Refining a minibinder against a DUF4352 domain protein, one replacement at a time

The target is a DUF4352 domain-containing protein from Bacteroidota, target sequence: MKKISLIAIFSASLFVLSCKPKTGSNESADSKKDSTATQQTASPTTATPPATTTPANAPKTYTVTFTPDTAILGKKQEAAIKVTPVGATDLSDPDGKSQGIELTFKVTLTNKNKIGGNSIGVAPSDFRLVLDNNTSISQASGSYVSAEPESTKESEVITYRIPAGAKPKALNLFYDETRATVQVSLK
The binder is a 66-residue helical minibinder, starting sequence: DYYQEYQDLMRELLQLERKARRRQERGERRPSREDREHMLYLLQKMRRYEENADELYEYFYQRYLQ

This is the structural model for those sequences.
Amino acid sequence: MKKISLIAIFSASLFVLSCKPKTGSNESADSKKDSTATQQTASPTTATPPATTTPANAPKTYTVTFTPDTAILGKKQEAAIKVTPVGATDLSDPDGKSQGIELTFKVTLTNKNKIGGNSIGVAPSDFRLVLDNNTSISQASGSYVSAEPESTKESEVITYRIPAGAKPKALNLFYDETRATVQVSLK
Amino acid sequence: DYYQEYQDLMRELLQLERKARRRQERGERRPSREDREHMLYLLQKMRRYEENADELYEYFYQRYLQ
């Protein structure tokens, strides 16, 4: 039993050895930070929490456009897939340094099979985001969506984390040996 | 991109297993129906790429899909 997982991990490890995005970044363990928290100074002022209504350094957002935003996939054209943007937001750490962009969208799947036919589904791994540096990334999170014949279902949010310095260019959709490409534009 | 498809499927399947294990550690016994359907979908696709697909299916079946 455990051997199956070990074999799969071993196979993946061999493949990683062949690909290398290698940066000799000396791993920086990080210099740490140390903050000192001194406590003290407790004057009990009854219960008025400060109203911090504005997030510091509110994140920048983008308007996302997919073109086209639909595709018909599958060997019998049974999968009608629509991608709907939810948003894109710059990620910054508390020091204001950009950590990339979080792109989110939803998938709506319509199963065009007739009643009595098979259900179909689309997994996050059926998508791949191509960046402007010509690399492709897999999603950070997302869920499977399935539809019974002649039905339509919408996924939960699918998320890509785009590394700092890159922008999305296209979303590739793969389904049962068919494929489509959606151009991605951020404004 | 045969190997890249294999890697993506395996990565997603392993992420799903990790999610399921974490839920079990918190006392939640079974993956949701959606997660089980997701596992089945990925396991069916793995049959195209993995030489030991029957063993992989059996591993997931015994732990998560019964």

The binder sits against two kinds of target surface. One is a helix near the target's N-terminus, rich in greasy side chains such as I7, F10 and F15. The other is a patch of strands and loops with a more mixed character: P124, S125 and D126 lie beside R128, S138, Q139 and Y144, with F174, E177 and R179 close by. In the starting model, binder helix 1 places D8 against the target's R128 and E12 against S125 and Q139. Binder helix 2 places H38 and Y41 against Y144, with K45 and R48 near the acids D126 and E177.

Every structure here is a model, and every effect on binding is a computed judgment from how well a structure prediction model rates the interface, not a measurement. Whether any of these designs really binds is unknown. Each mutant below is built on the best design so far and compared with it.

The first mutant is H38Q, on helix 2; the predicted verdict is detrimental, so the starting design stays. H38 rests against the target's Y144, and with glutamine the model no longer places the side chain reliably. Glutamine is polar but not aromatic, so it probably makes a poorer partner for a tyrosine ring.

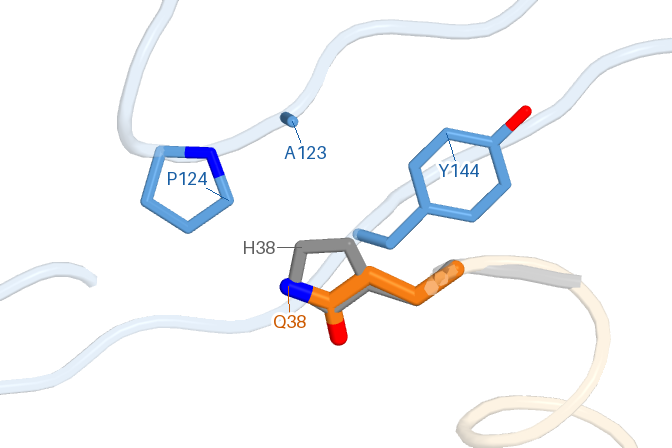
H38Q on the binder, old side chain gray and new one orange, laid onto the earlier pose beside the target's A123, P124 and Y144 in blue. The close-ups each come from a single predicted structure, whose polar contacts are dashed; the text counts only contacts that most of the models share.

Next is the binder carrying L9H, in the middle of helix 1, which is predicted to outperform the best design so far and replaces it. L9 only grazes the target's S125. H9 hydrogen-bonds to S125 and also touches D126. A polar ring likely suits this serine and acid better than a greasy leucine does, though the whole pose differs too, so the local contacts may not be the full story.

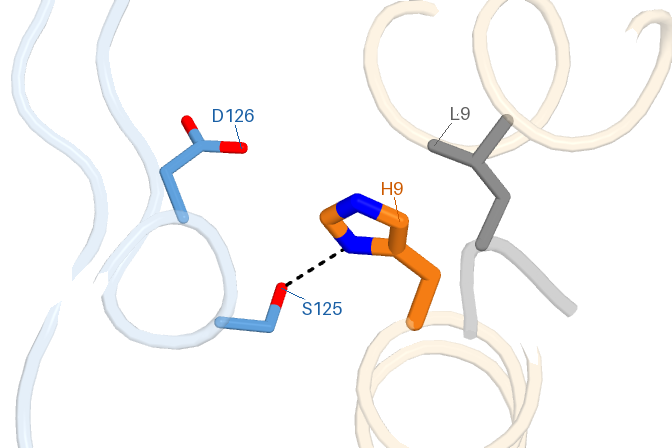
L9H on the binder, with the target's S125 and D126.

The model says that Y3E and H38F, made together, weaken the interface with the target, so the L9H design is kept. Neither Y3 nor E3 has a steady partner on the target. F38 still meets Y144 and adds A123 and P124, while R48 gains a salt bridge with the target's D176. More contacts come with a worse prediction, so the contacts do not explain the result, and the pair alone cannot say which replacement is to blame.

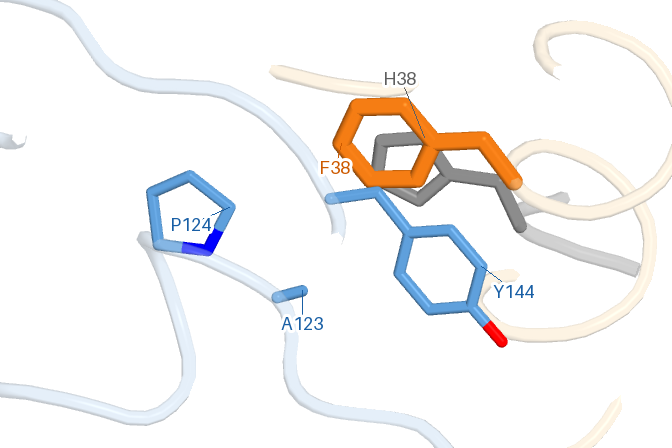
H38F on the binder, from the mutant that also carries Y3E, with the target's A123, P124 and Y144.

Introducing Q4E near the start of helix 1 is expected to keep the binder's affinity for the target about the same, and the best design so far is unchanged. Q4 lies against the target's R128, whereas E4 makes only slight contact with it. An acid near an arginine sounds attractive, but D8 already pairs with R128, which may leave little for a second acid to add.

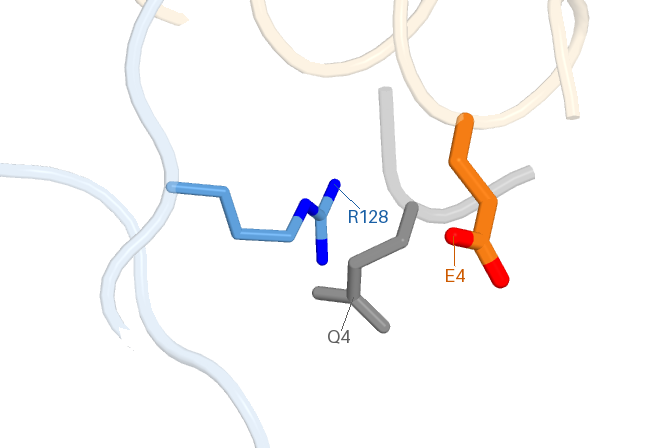
Q4E on the binder, with the target's R128.

The D1N mutant changes the first residue of the chain; the predicted verdict is inconsequential, and the design carried forward stays as it was. Neither D1 nor N1 holds a steady contact with the target. The pose shifts a little and Y41 and R48 pick up contacts elsewhere, but removing a charge that has no partner would be expected to matter little.

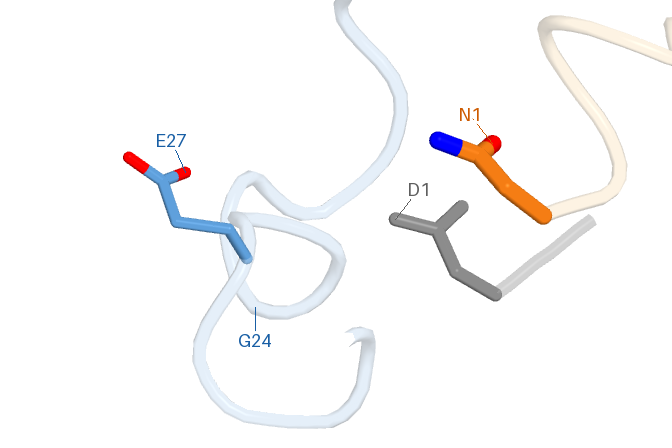
D1N on the binder, with the nearest target residues drawn, G24 and E27.

The binder carrying H38K is predicted to underperform the best design so far by a wide margin, and it is dropped. The contact between H38 and the target's Y144 gives way to a lysine that the model cannot place with confidence. Lysine has a long, flexible, charged chain and no ring, which is probably a poor exchange beside a tyrosine.

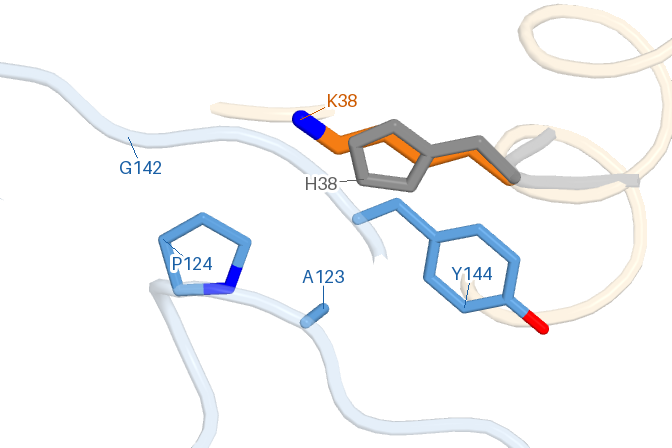
H38K on the binder, laid onto the earlier pose, with the target's A123, P124, G142 and Y144.

H38Q returns, this time in the design that already carries L9H. The model says it greatly weakens the interface with the target, and the best design so far stands. As before, the contact with Y144 is replaced by a side chain without a reliable position. The same replacement is unfavorable in both backgrounds, which strengthens the inference that a polar chain without a ring is not enough here.

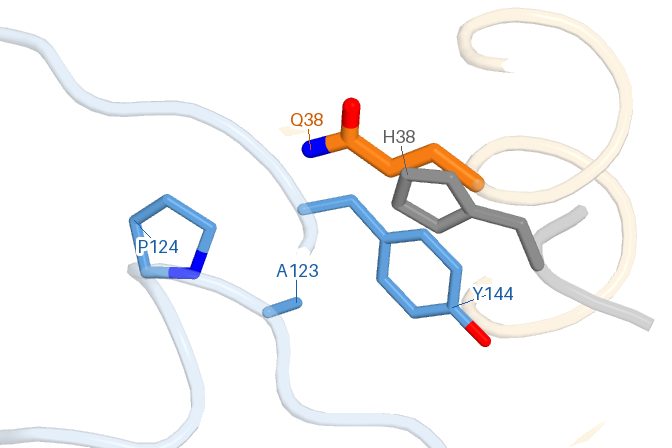
H38Q on the binder in the L9H background, with the target's A123, P124 and Y144.

Introducing Y3W into helix 1 is predicted to leave affinity for the target about where it was, so nothing changes in the design carried forward. Y3 has no steady partner, and W3 only brushes the target's I4. Extra aromatic surface probably helps little where there is so little target to cover.

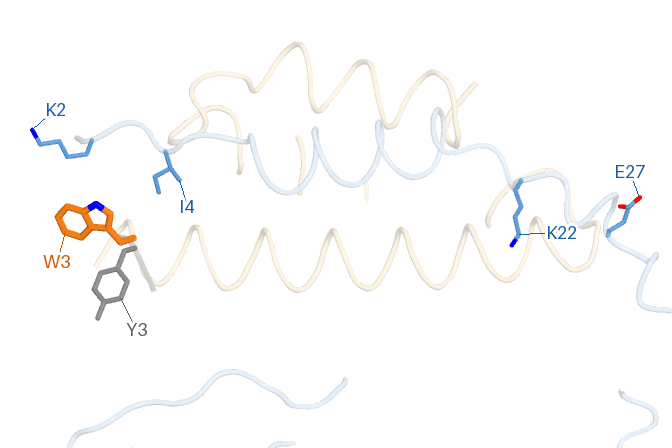
Y3W on the binder, with the target's K2, I4, K22 and E27.

The next mutant joins Q4N on helix 1 with L42V on helix 2; the predicted verdict is strongly detrimental, and the pair is set aside. Q4 had been against the target's R128, and L42 had lightly touched A123 and S125. Neither new side chain is placed reliably. Both replacements shorten a side chain, which may cost reach, but the two were made together and the blame cannot be divided.

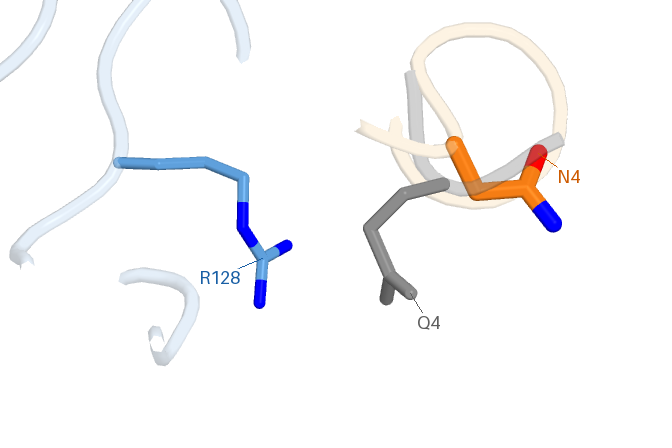
Q4N on the binder, from the mutant that also carries L42V, laid onto the earlier pose with the target's R128.

The binder carrying E34W, at the start of helix 2, is predicted to perform far worse than the best design so far, which remains in place. E34 makes only a light contact with the target's Y144, and the model is unsure where W34 belongs. A tryptophan is much bulkier than a glutamate, so crowding is a plausible reason, though not a demonstrated one.

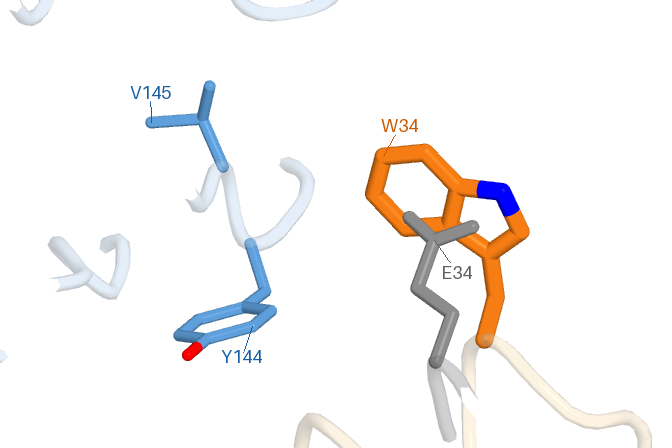
E34W on the binder, with the target's Y144 and V145.

The model says that R11E, on helix 1, leaves the interface with the target about as strong as before, and the best design so far is kept. R11 hydrogen-bonds to the target's S138. E11 gives that up and lies against Q139 instead, while D8 gains a hydrogen bond to S138. Both neighbors on the target are polar and uncharged, so the sign of the binder's charge may matter little.

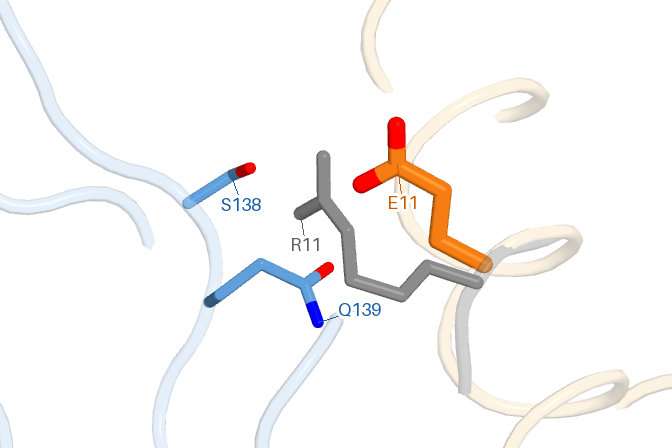
R11E on the binder, with the target's S138 and Q139.

Introducing H38F alone is predicted to lower the binder's affinity for the target, and it is not adopted. F38 again touches A123 and P124 as well as Y144, and again the added contact does not rescue the prediction. So H38F is unfavorable without any help from Y3E. Phenylalanine keeps the ring but loses histidine's polarity, which may be part of what is missed.

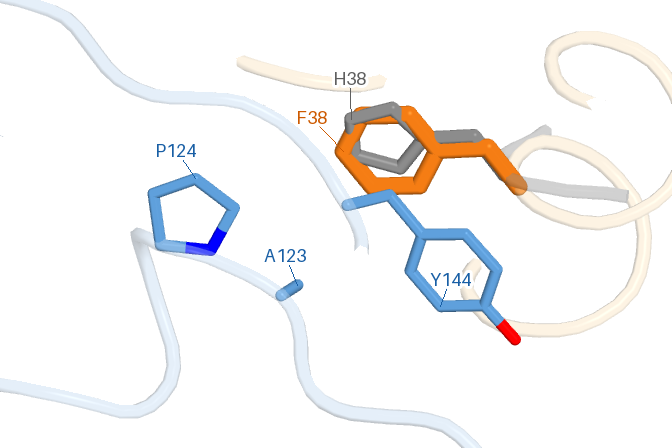
H38F on the binder as a single replacement, with the target's A123, P124 and Y144.

The D8H mutant alters the acid that faces the target's R128; the predicted verdict is detrimental, and D8 is retained. The salt bridge between D8 and R128 disappears. H9's new neighbor H8 hydrogen-bonds to R128 and S138, and several contacts form with the target's N-terminal helix, yet the prediction still falls. The likeliest reason is that an arginine is better matched by a full negative charge.

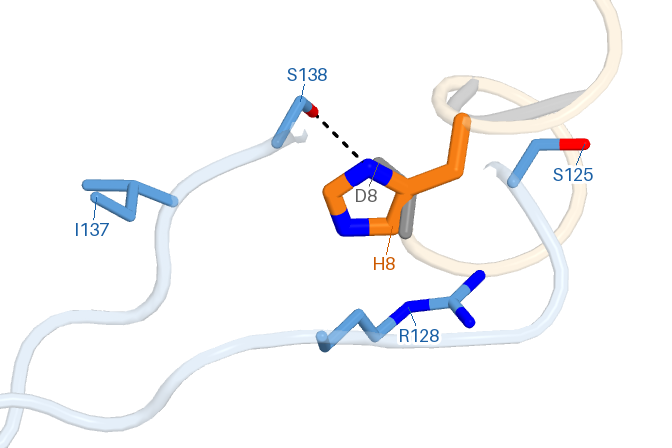
D8H on the binder, old binder laid onto the new pose, with the target's S125, R128, I137 and S138.

The binder carrying E51R, in the loop after helix 2, is predicted to match the best design so far, which is left unchanged. Neither E51 nor R51 has a steady contact with the target. Even a full reversal of charge seems to count for little at a position that does not reach the other protein.

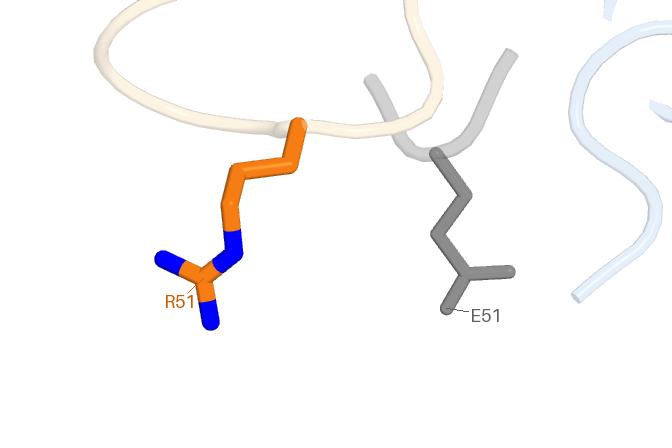
E51R on the binder, old binder laid onto the new pose, with no target residue close enough to be drawn.

The model says that E5Y, on helix 1, strengthens the interface with the target, and the design carrying both L9H and E5Y becomes the best so far. E5 only skims the target's F174. Y5 lies against D126, F127, R128 and F174, and R48 and Y49 gain contacts nearby. A large aromatic side chain probably covers this mixed surface, with its two phenylalanines, better than a glutamate can.

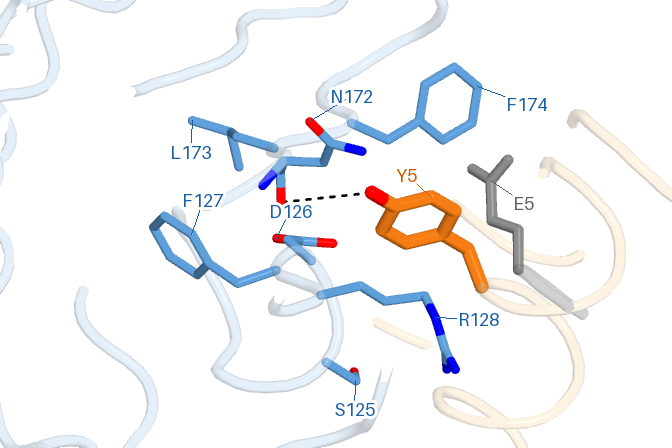
E5Y on the binder, with the target's S125, D126, F127, R128, N172, L173 and F174.

Introducing E12R into helix 1 is predicted to lower affinity for the target sharply, and E12 is kept. E12 touches P124 and S125 and hydrogen-bonds to S125, including its backbone, and to Q139. R12 has no reliable position in the model. Replacing the acid with a longer, positively charged side chain probably breaks up that compact set of hydrogen bonds.

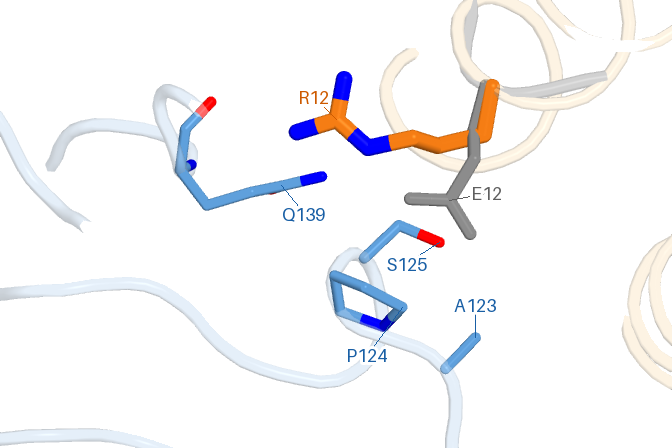
E12R on the binder, laid onto the earlier pose, with the target's A123, P124, S125 and Q139.

The next mutant pairs Y2D, at the start of helix 1, with E55R, on helix 3; the predicted verdict is beneficial, and both replacements are carried forward. Y2 lies against the target's F174. D2 still touches F174 and adds a salt bridge with R179, a natural match of opposite charges. R55 finds the target's F15, where E55 had no steady partner. K45 loses its salt bridge with D126, so the gain comes with a cost, and the two replacements cannot be credited separately.

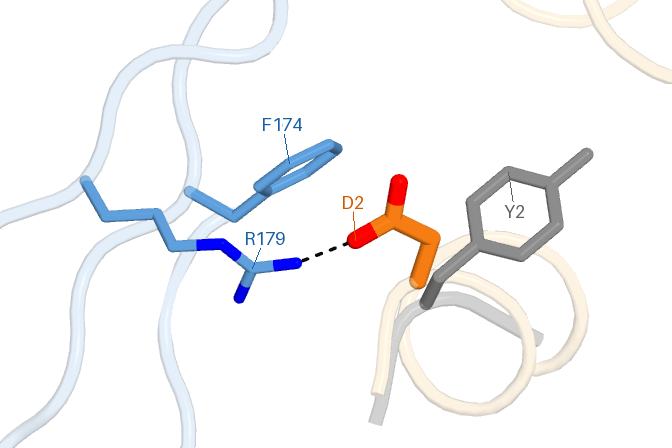
Y2D on the binder, from the mutant that also carries E55R, with the target's F174 and R179.

The binder carrying D1S is predicted to perform about as well as the best design so far, which therefore stays. D1 only lightly touches the target's R179, and S1 does the same. With D2 already paired to R179, the charge at position 1 may be largely redundant.

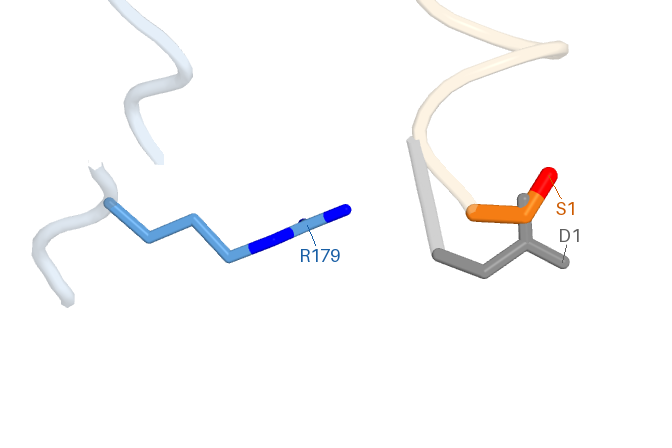
D1S on the binder, with the target's R179.

The best design overall carries L9H, E5Y, Y2D and E55R, and it is predicted to be far better than the starting design: DDYQYYQDHMRELLQLERKARRRQERGERRPSREDREHMLYLLQKMRRYEENADRLYEYFYQRYLQ

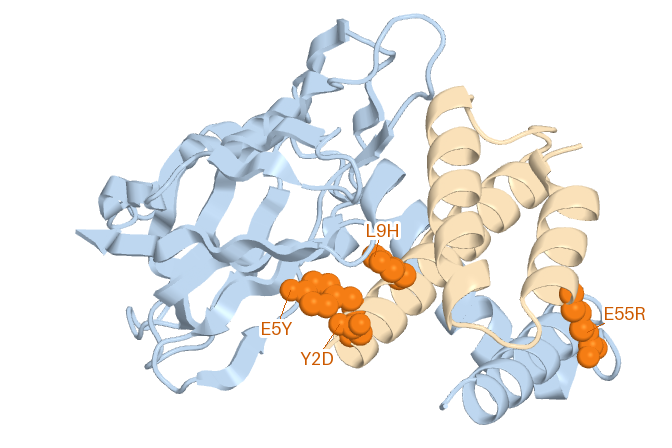
The whole final complex, target in pale blue and binder in pale orange, with the side chains that differ from the start shown as orange spheres.

What does this target want from a binder? The predictions favor a helix 1 that matches the patch from P124 to R128 closely. Position 8 needs an acid for R128, since histidine there is unfavorable despite its new hydrogen bonds. Position 12 is best left as glutamate, bonded to S125 and Q139; arginine is strongly disfavored. Position 9 favors a polar histidine over leucine beside S125 and D126, and position 5 favors a broad aromatic side chain over F127, R128 and F174.

On helix 2, position 38 favors histidine against Y144. Glutamine, lysine and phenylalanine all score worse, so neither polarity nor an aromatic ring seems sufficient alone. Tryptophan at position 34 is best avoided. Y41, near D126 and Y144, and R48, paired with E177, hold prominent contacts in the final model, but neither was varied.

Aspartate at 2, facing R179, and arginine at 55, against F15, are favored as a pair, with their separate shares unknown. Glutamate is tolerated at position 4, while the poor result for asparagine there is tangled up with L42V. Positions 1, 11 and 51 accept the replacements tried, as position 3 accepts tryptophan, so changes there seem less likely to pay off than changes where the binder meets the target squarely.